# Mutations in a minibinder against endolysin

The target was endolysin, with the sequence: MMQISSNGITRLKREEGERLKAYPDSRGIPTIGVGHTGKVDGKPVVSGMTITAEKSSELLKEDLQWVEDAISSLVRVPLNQNQYDALCSLIFNIGKSAFAGSTVLRQLNLKNYQAAADAFLLWKKAGKDPDILLPRRRRERALFLS

The starting minibinder, 80 residues long, was: DRLERGAESLQPALQSSDEAELSRAFEFGVRLFRYYRARGRRDDADFVRHLLRAMIEQGDFDDPELRRRYRALLAEVERE

Predicted starting complex, target first:
């Protein structure tokens, strides 16, 4: 079974941002690490909680399980580690249903790896900014192709 | 050809905070799904169905009436 690499974890933290002290998200939900709202060592996230960078990585790896499950269930062709890590970063950002409907997946399952890589660039819009995610997509595409 | 280009436009609309753009994309997506289904293009229809689901899960639909209506349309699509 493939897993996201330590390089993939490092890259994803850079893309998403990491907070080692608990903070309320936009809805007031206690959050820590890389968007983590679940338990930390069996205890809920509460104001004042801190974690190490190593714990943050452990939590992110656990929180990526649904991403890795999505790859396992939807991708039917071989992936190298860089391709796998790039897909993890994309799917964590866009969600499973979006990935399931993506040109990335469609081309990937036809073994059109270059076209799949290029299709990352279609996922560039957020809010009112038509291109805000394009730099991230280019980094993910470069990783996929490396 | 034109329909496939239309399908590619659904992906960026999914990430928009413009409710009108999302609504137009969702409604177009339902028509596109049914077009593919009617022609036996199951893989194409399945890709569109997943995007429609993503729009309901992640889209910025502020109007509760639109959300309710589009959830009902998605339920129809998923039974087809």
């Amino acid at each position: 079974m493939m897993q996201i690499s330590s390089n993939g974890i490092t890259r994803l933290k850079r893309e998403e941002g990491e907070r080692l002290k608990a903070y309320p998200d936009s809805r007031g939900i206690p959050t820590i690490g890389v968007g983590h709202t679940g338990k930390v060592d069996g205890k809920p996230v509460v104001s004042g909680m801190t974690i190490t960078a190593e714990k943050s990585s452990e939590l992110l790896k656990e929180d990526l399980q649904w991403v890795e499950d999505a790859i396992s269930s939807l991708v039917r062709v071989p992936l190298n580690q860089n391709q796998y890590d790039a897909l993890c970063s994309l799917i964590f950002n866009i969600g499973k249903s979006a990935f399931a409907g993506s040109t990335v997946l469609r081309q990937l399952n036809l073994k059109n790896y270059q076209a799949a890589a290029d299709a990352f660039l279609l996922w560039k819009k957020a809010g009112k900014d038509p291109d805000i995610l394009l730099p991230r997509r280019r980094r993910e595409r470069a990783l996929f192709l490396s | 050809d034109r329909l496939e280009r239309g399908a590619e436009s659904l992906q960026p609309a999914l990430q928009s905070s413009d409710e009108a753009e999302l609504s137009r994309a969702f409604e177009f997506g339902v028509r596109l799904f049914r077009y593919y289904r009617a022609r036996g293009r199951r893989d194409d229809a399945d890709f569109v169905r997943h995007l429609l689901r993503a729009m309901i899960e992640q889209g910025d639909f502020d109007d509760p009436e639109l959300r309710r209506r589009y959830r009902a349309l998605l339920a129809e699509v998923e039974r087809e």

Every structure and every effect on binding described here came from computation, and none was measured in an experiment.

Design 1. H50L replaced a histidine on the binder's third helix that lay against Ala100 of the target. The mutation was predicted to be very harmful, and the starting design remained the parent sequence. The model could no longer place the binder reliably, so there were no new contacts to inspect. A flat ring may cover the small alanine side chain and the backbone around it better than a branched leucine can.

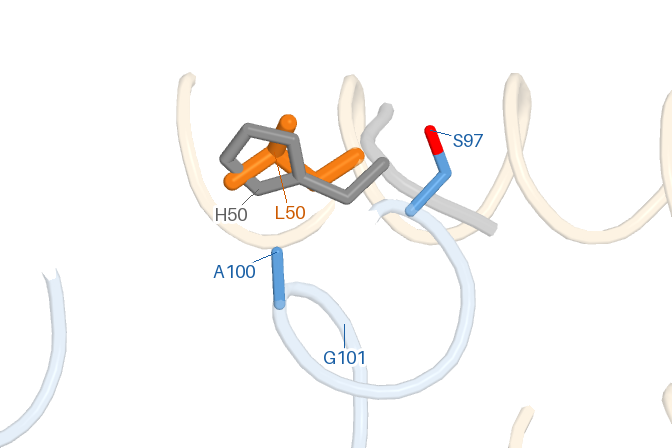
H50L near target Ser97, Ala100 and Gly101, with the old side chain in gray, the new one in orange and the target's residues in blue. Here and below, any dashes link polar atoms that lie close in one sampled model; a bond that most other predictions lack is treated as absent in the text.

Design 2. L51Q changed the next residue along the helix, a leucine that rested on target Gly101. The result was a large predicted loss, and the leucine stayed. No dependable complex emerged. Glycine has no side chain and lets a partner come right up to the backbone, so a polar amide here would probably have shed water without finding hydrogen bonds to replace it.

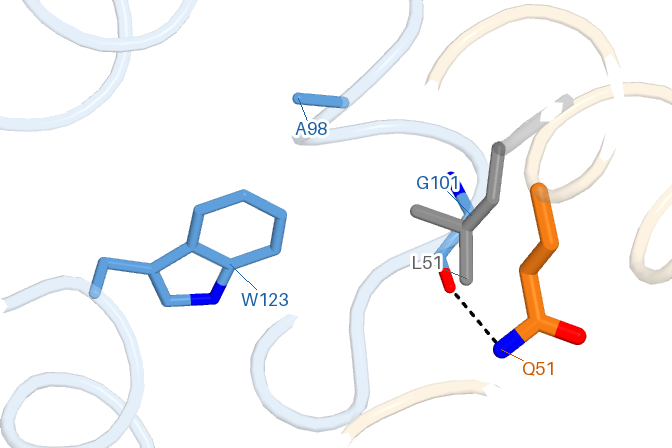
L51Q with target Ala98, Gly101 and Trp123.

Design 3. L51F exchanged the same leucine over target Gly101 for an aromatic residue. By the model, this design was far less likely to bind than the parent sequence, and it was dropped. Its position on the target was uncertain. Hydrophobicity alone was apparently not enough, and a broad, rigid ring so close to the target's backbone may have held the two surfaces apart.

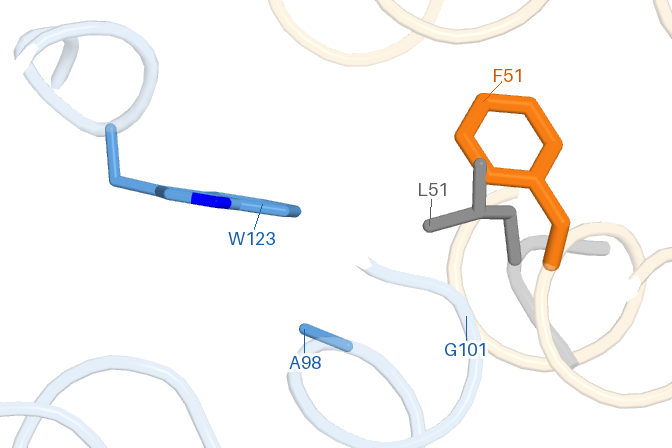
L51F with target Ala98, Gly101 and Trp123.

Design 4. F47L and E57D made two side chains on the third helix smaller. Binder Phe47 had covered target Ala100, Gly101 and Arg106, while binder Glu57 had hydrogen-bonded to target Ser97. The pair was computed to be strongly unfavorable and was not kept. The model gave no trustworthy arrangement of the two proteins. Aspartate, a methylene shorter than glutamate, may have fallen short of the serine, or leucine may have fitted poorly, but the two effects could not be separated.

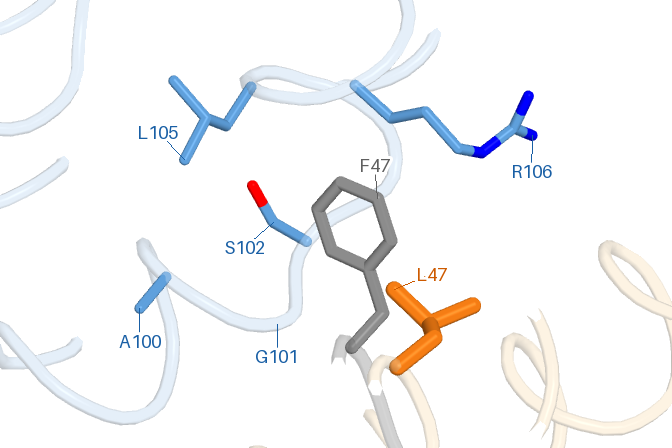
F47L with target Ala100, Gly101, Ser102, Leu105 and Arg106.

Design 5. Q11E came together with H50W. Gln11, on the binder's first helix, had leaned on target Trp123 and hydrogen-bonded to it, as well as to the side chain and backbone of target Thr103. Binder His50 had touched target Ala100. The combination brought a predicted gain and became the parent sequence. Glu11 kept the glutamine's hydrogen bonds and also packed against target Ser102 and Thr103, while Trp50 spread across target Ser97 as well as Ala100. Elsewhere, a salt bridge between binder Asp44 and target Arg106 disappeared. A carboxylate is a strong acceptor for backbone NH, hydroxyl and indole donors, and tryptophan offers a wider flat face than histidine, so either mutation or both could have accounted for the gain.

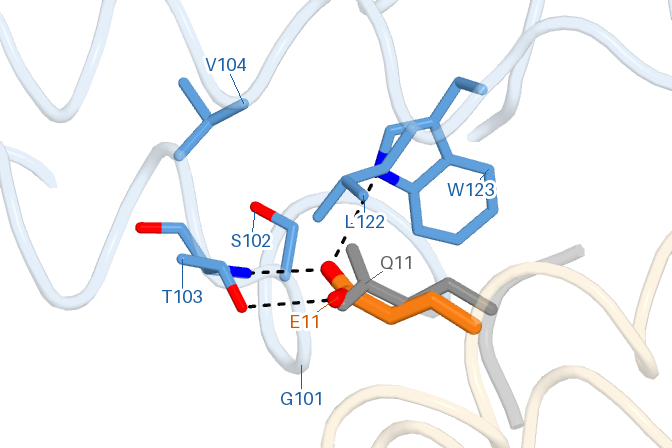
Q11E among target residues including Ser102, Thr103 and Trp123.

Design 6. L14A trimmed a leucine on the binder's first helix that had touched target Ala98 and Trp123. A large loss was predicted, and the parent sequence stood. The binder had no well-defined placement afterward. A lone methyl group probably could not reach the tryptophan, which would have left a gap in the nonpolar packing a helical turn away from binder Glu11.

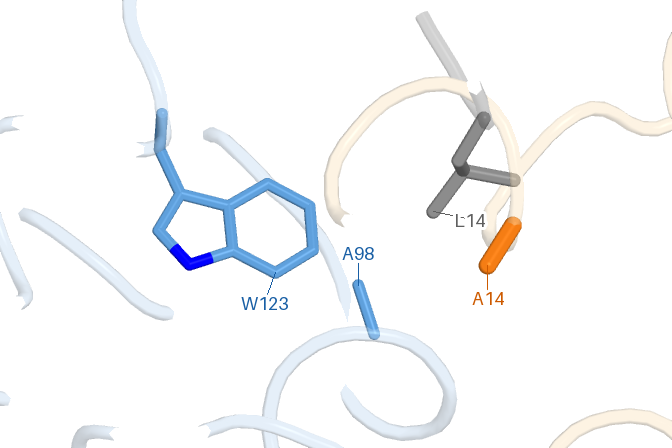
L14A with target Ala98 and Trp123.

Design 7. A54Y put a tyrosine on the third helix, where binder Ala54 had sat against target Ser97 and Ala98. This was computed to be highly unfavorable, so the alanine was retained. The model found no convincing way to seat the variant. The binder and target helices probably approached so closely here that there was room for a methyl group but not for a phenol ring.

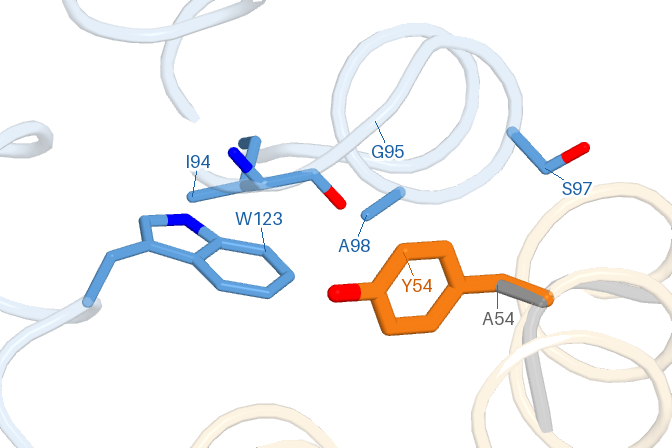
A54Y, laid onto the earlier design's pose, with target Ile94, Gly95, Ser97, Ala98 and Trp123.

Design 8. P12R and Q15A both fell on the binder's first helix. Pro12 had only grazed target Lys125, whereas Gln15 had packed against target Trp123 and Lys125 and hydrogen-bonded to the lysine's backbone. Together they made binding much less likely, by the model, and neither was carried forward. No reliable contacts could be read. Alanine cannot make the glutamine's side-chain hydrogen bond, and arginine would have brought a positive charge close to the lysine, so either could have been responsible.

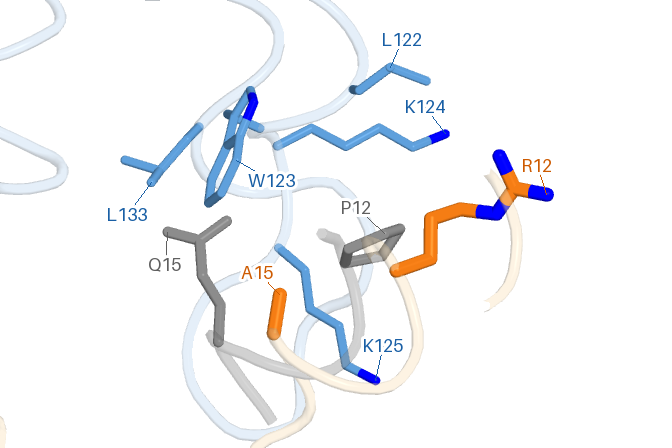
Q15A and P12R, laid onto the earlier design's pose, with target residues including Leu122, Trp123, Lys124 and Lys125.

Design 9. E11R was paired with R53V. Binder Glu11 had held the hydrogen bonds to target Thr103 and Trp123, and binder Arg53, on the third helix, had lain against target Ser97. The mutations were predicted to be severely harmful and were discarded. The geometry of the complex was left unresolved. Arginine donates hydrogen bonds where glutamate accepts them, which made position 11 a natural suspect, although valine is short, favors helices poorly and may have contributed.

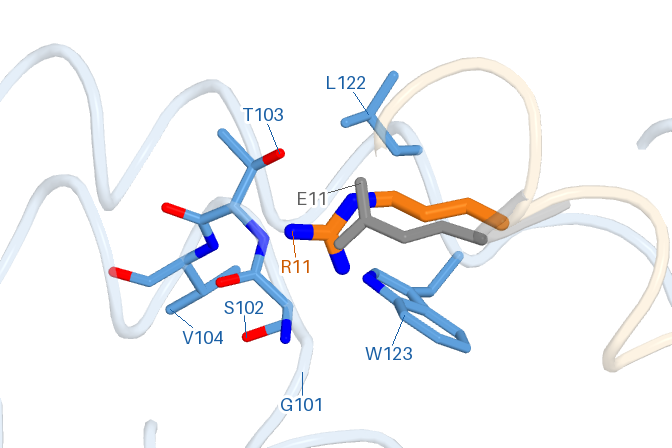
E11R, laid onto the earlier design's pose, with target residues including Ser102, Thr103 and Trp123.

Design 10. L51H and Q58F altered the binder's third helix, where Leu51 had covered target Gly101 and Gln58 had hydrogen-bonded to the backbone of target Ile94. The predicted loss was large, leaving the parent sequence unchanged. The model did not settle on a bound structure. Phenylalanine has no polar group to offer the backbone, and histidine would have put a rigid, polar ring over the glycine. Both were plausible costs, but neither was tested alone.

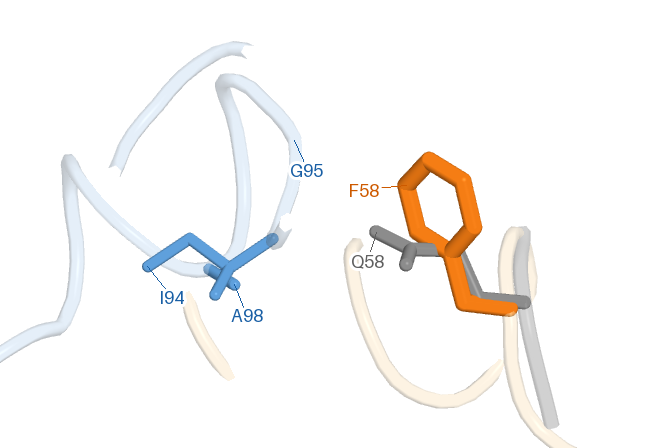
Q58F, laid onto the earlier design's pose, with target Ile94, Gly95 and Ala98.

Design 11. E27D shortened a glutamate on the binder's second helix that had made no persistent contact with the target. The mutation was predicted to be harmless but of no real benefit, and it was not adopted. Asp27 likewise found no lasting partner on the target. Keeping the same charge at a position outside the interface presumably changed little that the target could sense.

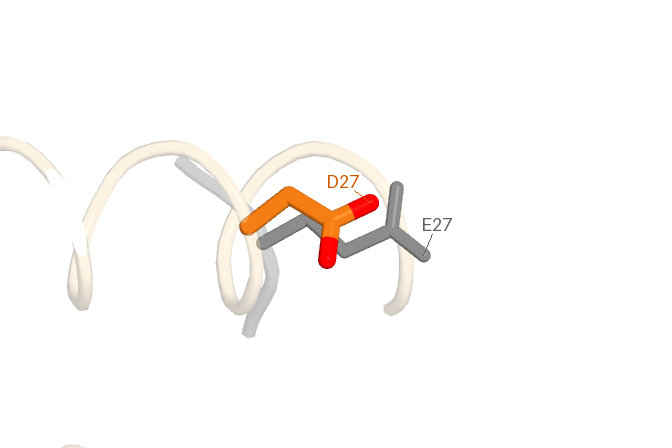
E27D, with no target residue close enough to be drawn.

Design 12. L51M substituted methionine for the binder leucine that rested on target Gly101. It was computed to be favorable, and this design became the parent sequence. Met51 kept the glycine contact and also reached target Trp123. Methionine is nonpolar like leucine, but it is unbranched, longer and more flexible, and its sulfur sits well against aromatic rings. That probably let it extend through a narrow space for which glutamine had been too polar and phenylalanine too bulky and stiff.

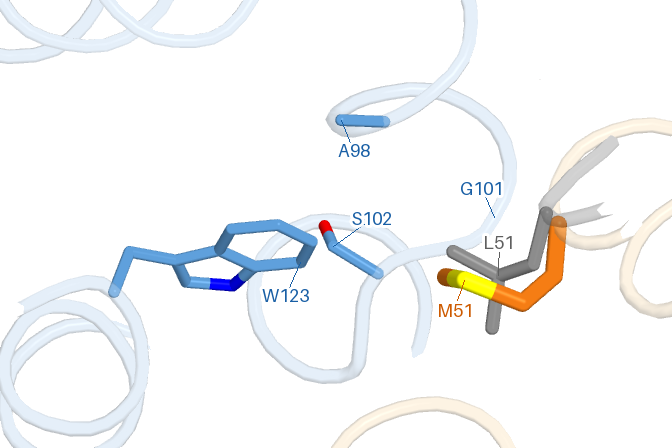
L51M with target Ala98, Gly101, Ser102 and Trp123.

Design 13. E11Y replaced the binder glutamate that had packed against target Ser102, Thr103 and Trp123 and hydrogen-bonded to the latter two. The model made this design far less likely to bind, and Glu11 was kept. The variant could not be positioned with any certainty. Because the mutation came alone, the loss could be assigned to position 11. Tyrosine carries its hydroxyl at the far end of a large ring, and it probably could not reproduce the compact hydrogen bonding available to glutamate or glutamine.

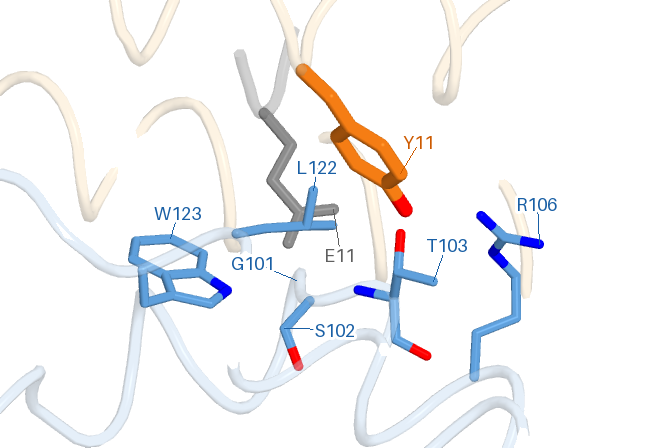
E11Y, laid onto the earlier design's pose, with target residues including Ser102, Thr103, Arg106 and Trp123.

Design 14. E11I and F47Y were made together. Binder Glu11 had been hydrogen-bonded to target Thr103 and Trp123, and binder Phe47 had lain across target Ala100, Gly101, Leu105 and Arg106. The pair was predicted to do great harm and was set aside. There was no credible complex to examine. Isoleucine would have left the target's donors without a side-chain partner, in keeping with the other losses at position 11, while the effect of the added hydroxyl at position 47 remained unknown.

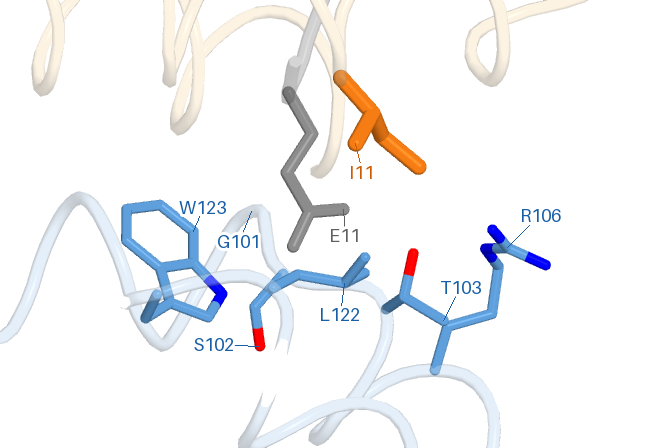
E11I, laid onto the earlier design's pose, with target residues including Ser102, Thr103 and Trp123.

Design 15. L14Y and E57W introduced aromatic residues where binder Leu14 had touched target Trp123 and binder Glu57 had hydrogen-bonded to target Ser97. The design was computed to be much less favorable than the parent sequence and went no further. Its binding mode was undetermined. Tyrosine may have crowded the target's tryptophan, and replacing the glutamate probably removed the bond to the serine, but the loss could not be pinned on either.

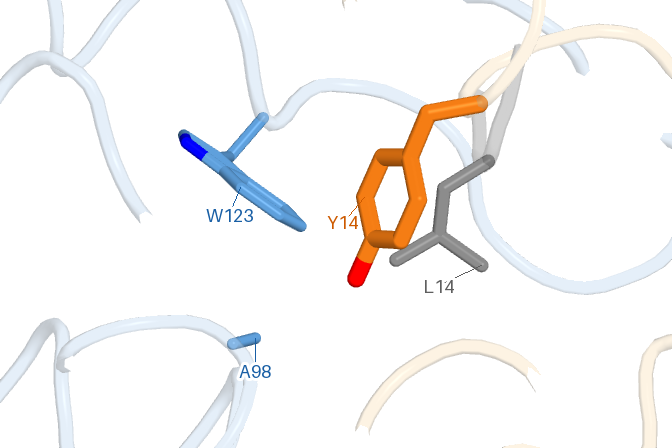
L14Y, laid onto the earlier design's pose, with target Ala98 and Trp123.

Design 16. P12D was combined with F47S. In this parent sequence, binder Pro12 had no persistent contact with the target, and binder Phe47 covered target Ala100, Gly101, Leu105 and Arg106. The two were predicted to be helpful together, and both were carried forward. Asp12 formed a salt bridge with target Lys125, which lost its pairing with binder Asp60, and binder Gln15 gained a hydrogen bond to the backbone of target Leu122. Ser47 only brushed target Ala100 and Gly101. The new charge pair, perhaps aided by removing a proline from the helix, may have outweighed the lost packing, though neither mutation was isolated. In this setting, at least, the ring at position 47 was dispensable.

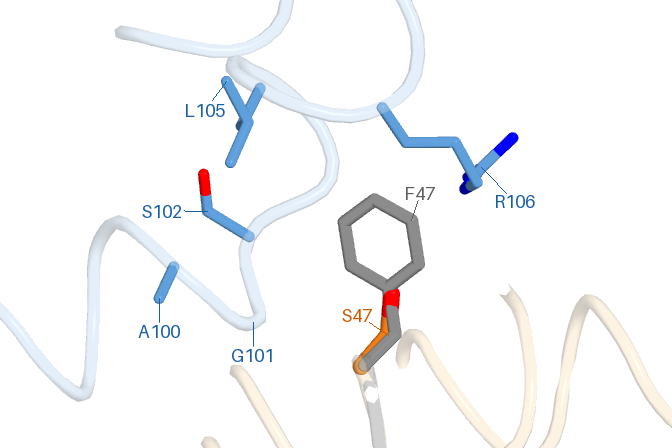
F47S with target Ala100, Gly101, Ser102, Leu105 and Arg106.

Design 16 was the best overall, carrying Q11E, P12D, F47S, H50W and L51M. By the model, it was far more likely to bind than the starting design, and its interface was predicted with confidence.

Its sequence was: DRLERGAESLEDALQSSDEAELSRAFEFGVRLFRYYRARGRRDDADSVRWMLRAMIEQGDFDDPELRRRYRALLAEVERE

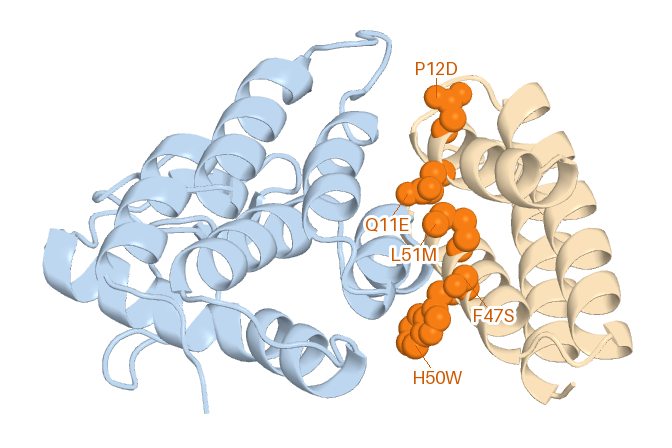
The whole final complex, with the target in pale blue, the binder in pale orange and the side chains that differ from the start as orange spheres.

The predictions favored a binder that gathered its first and third helices around target Trp123 and laid the third along the target's surface from Ile94 to Gly101. On the binder's first helix, they favored a compact hydrogen-bond acceptor at position 11, glutamate in the best design, facing target Thr103 and Trp123, with leucine at position 14 against the same tryptophan. Binder Gln15 bonded to the backbone of target Leu122, Lys124 and Lys125. Acidic side chains met the nearby positive charges, binder Asp12 pairing with target Lys125 and the unmutated binder Glu4 with target Arg106.

On the binder's third helix, the favored pattern was a broad aromatic face at position 50 over target Lys96, Ser97 and Ala100, a flexible nonpolar chain at 51 reaching target Gly101 and Trp123, and a small residue at 54. Binder Arg53 and Glu57 met target Ser97, and binder Gln58 bonded to the backbone of target Ile94, although these three were only ever mutated alongside other positions. The clearest things to avoid, each a large predicted loss by itself, were tyrosine at 11 or 54, alanine at 14, leucine at 50, and glutamine or phenylalanine at 51.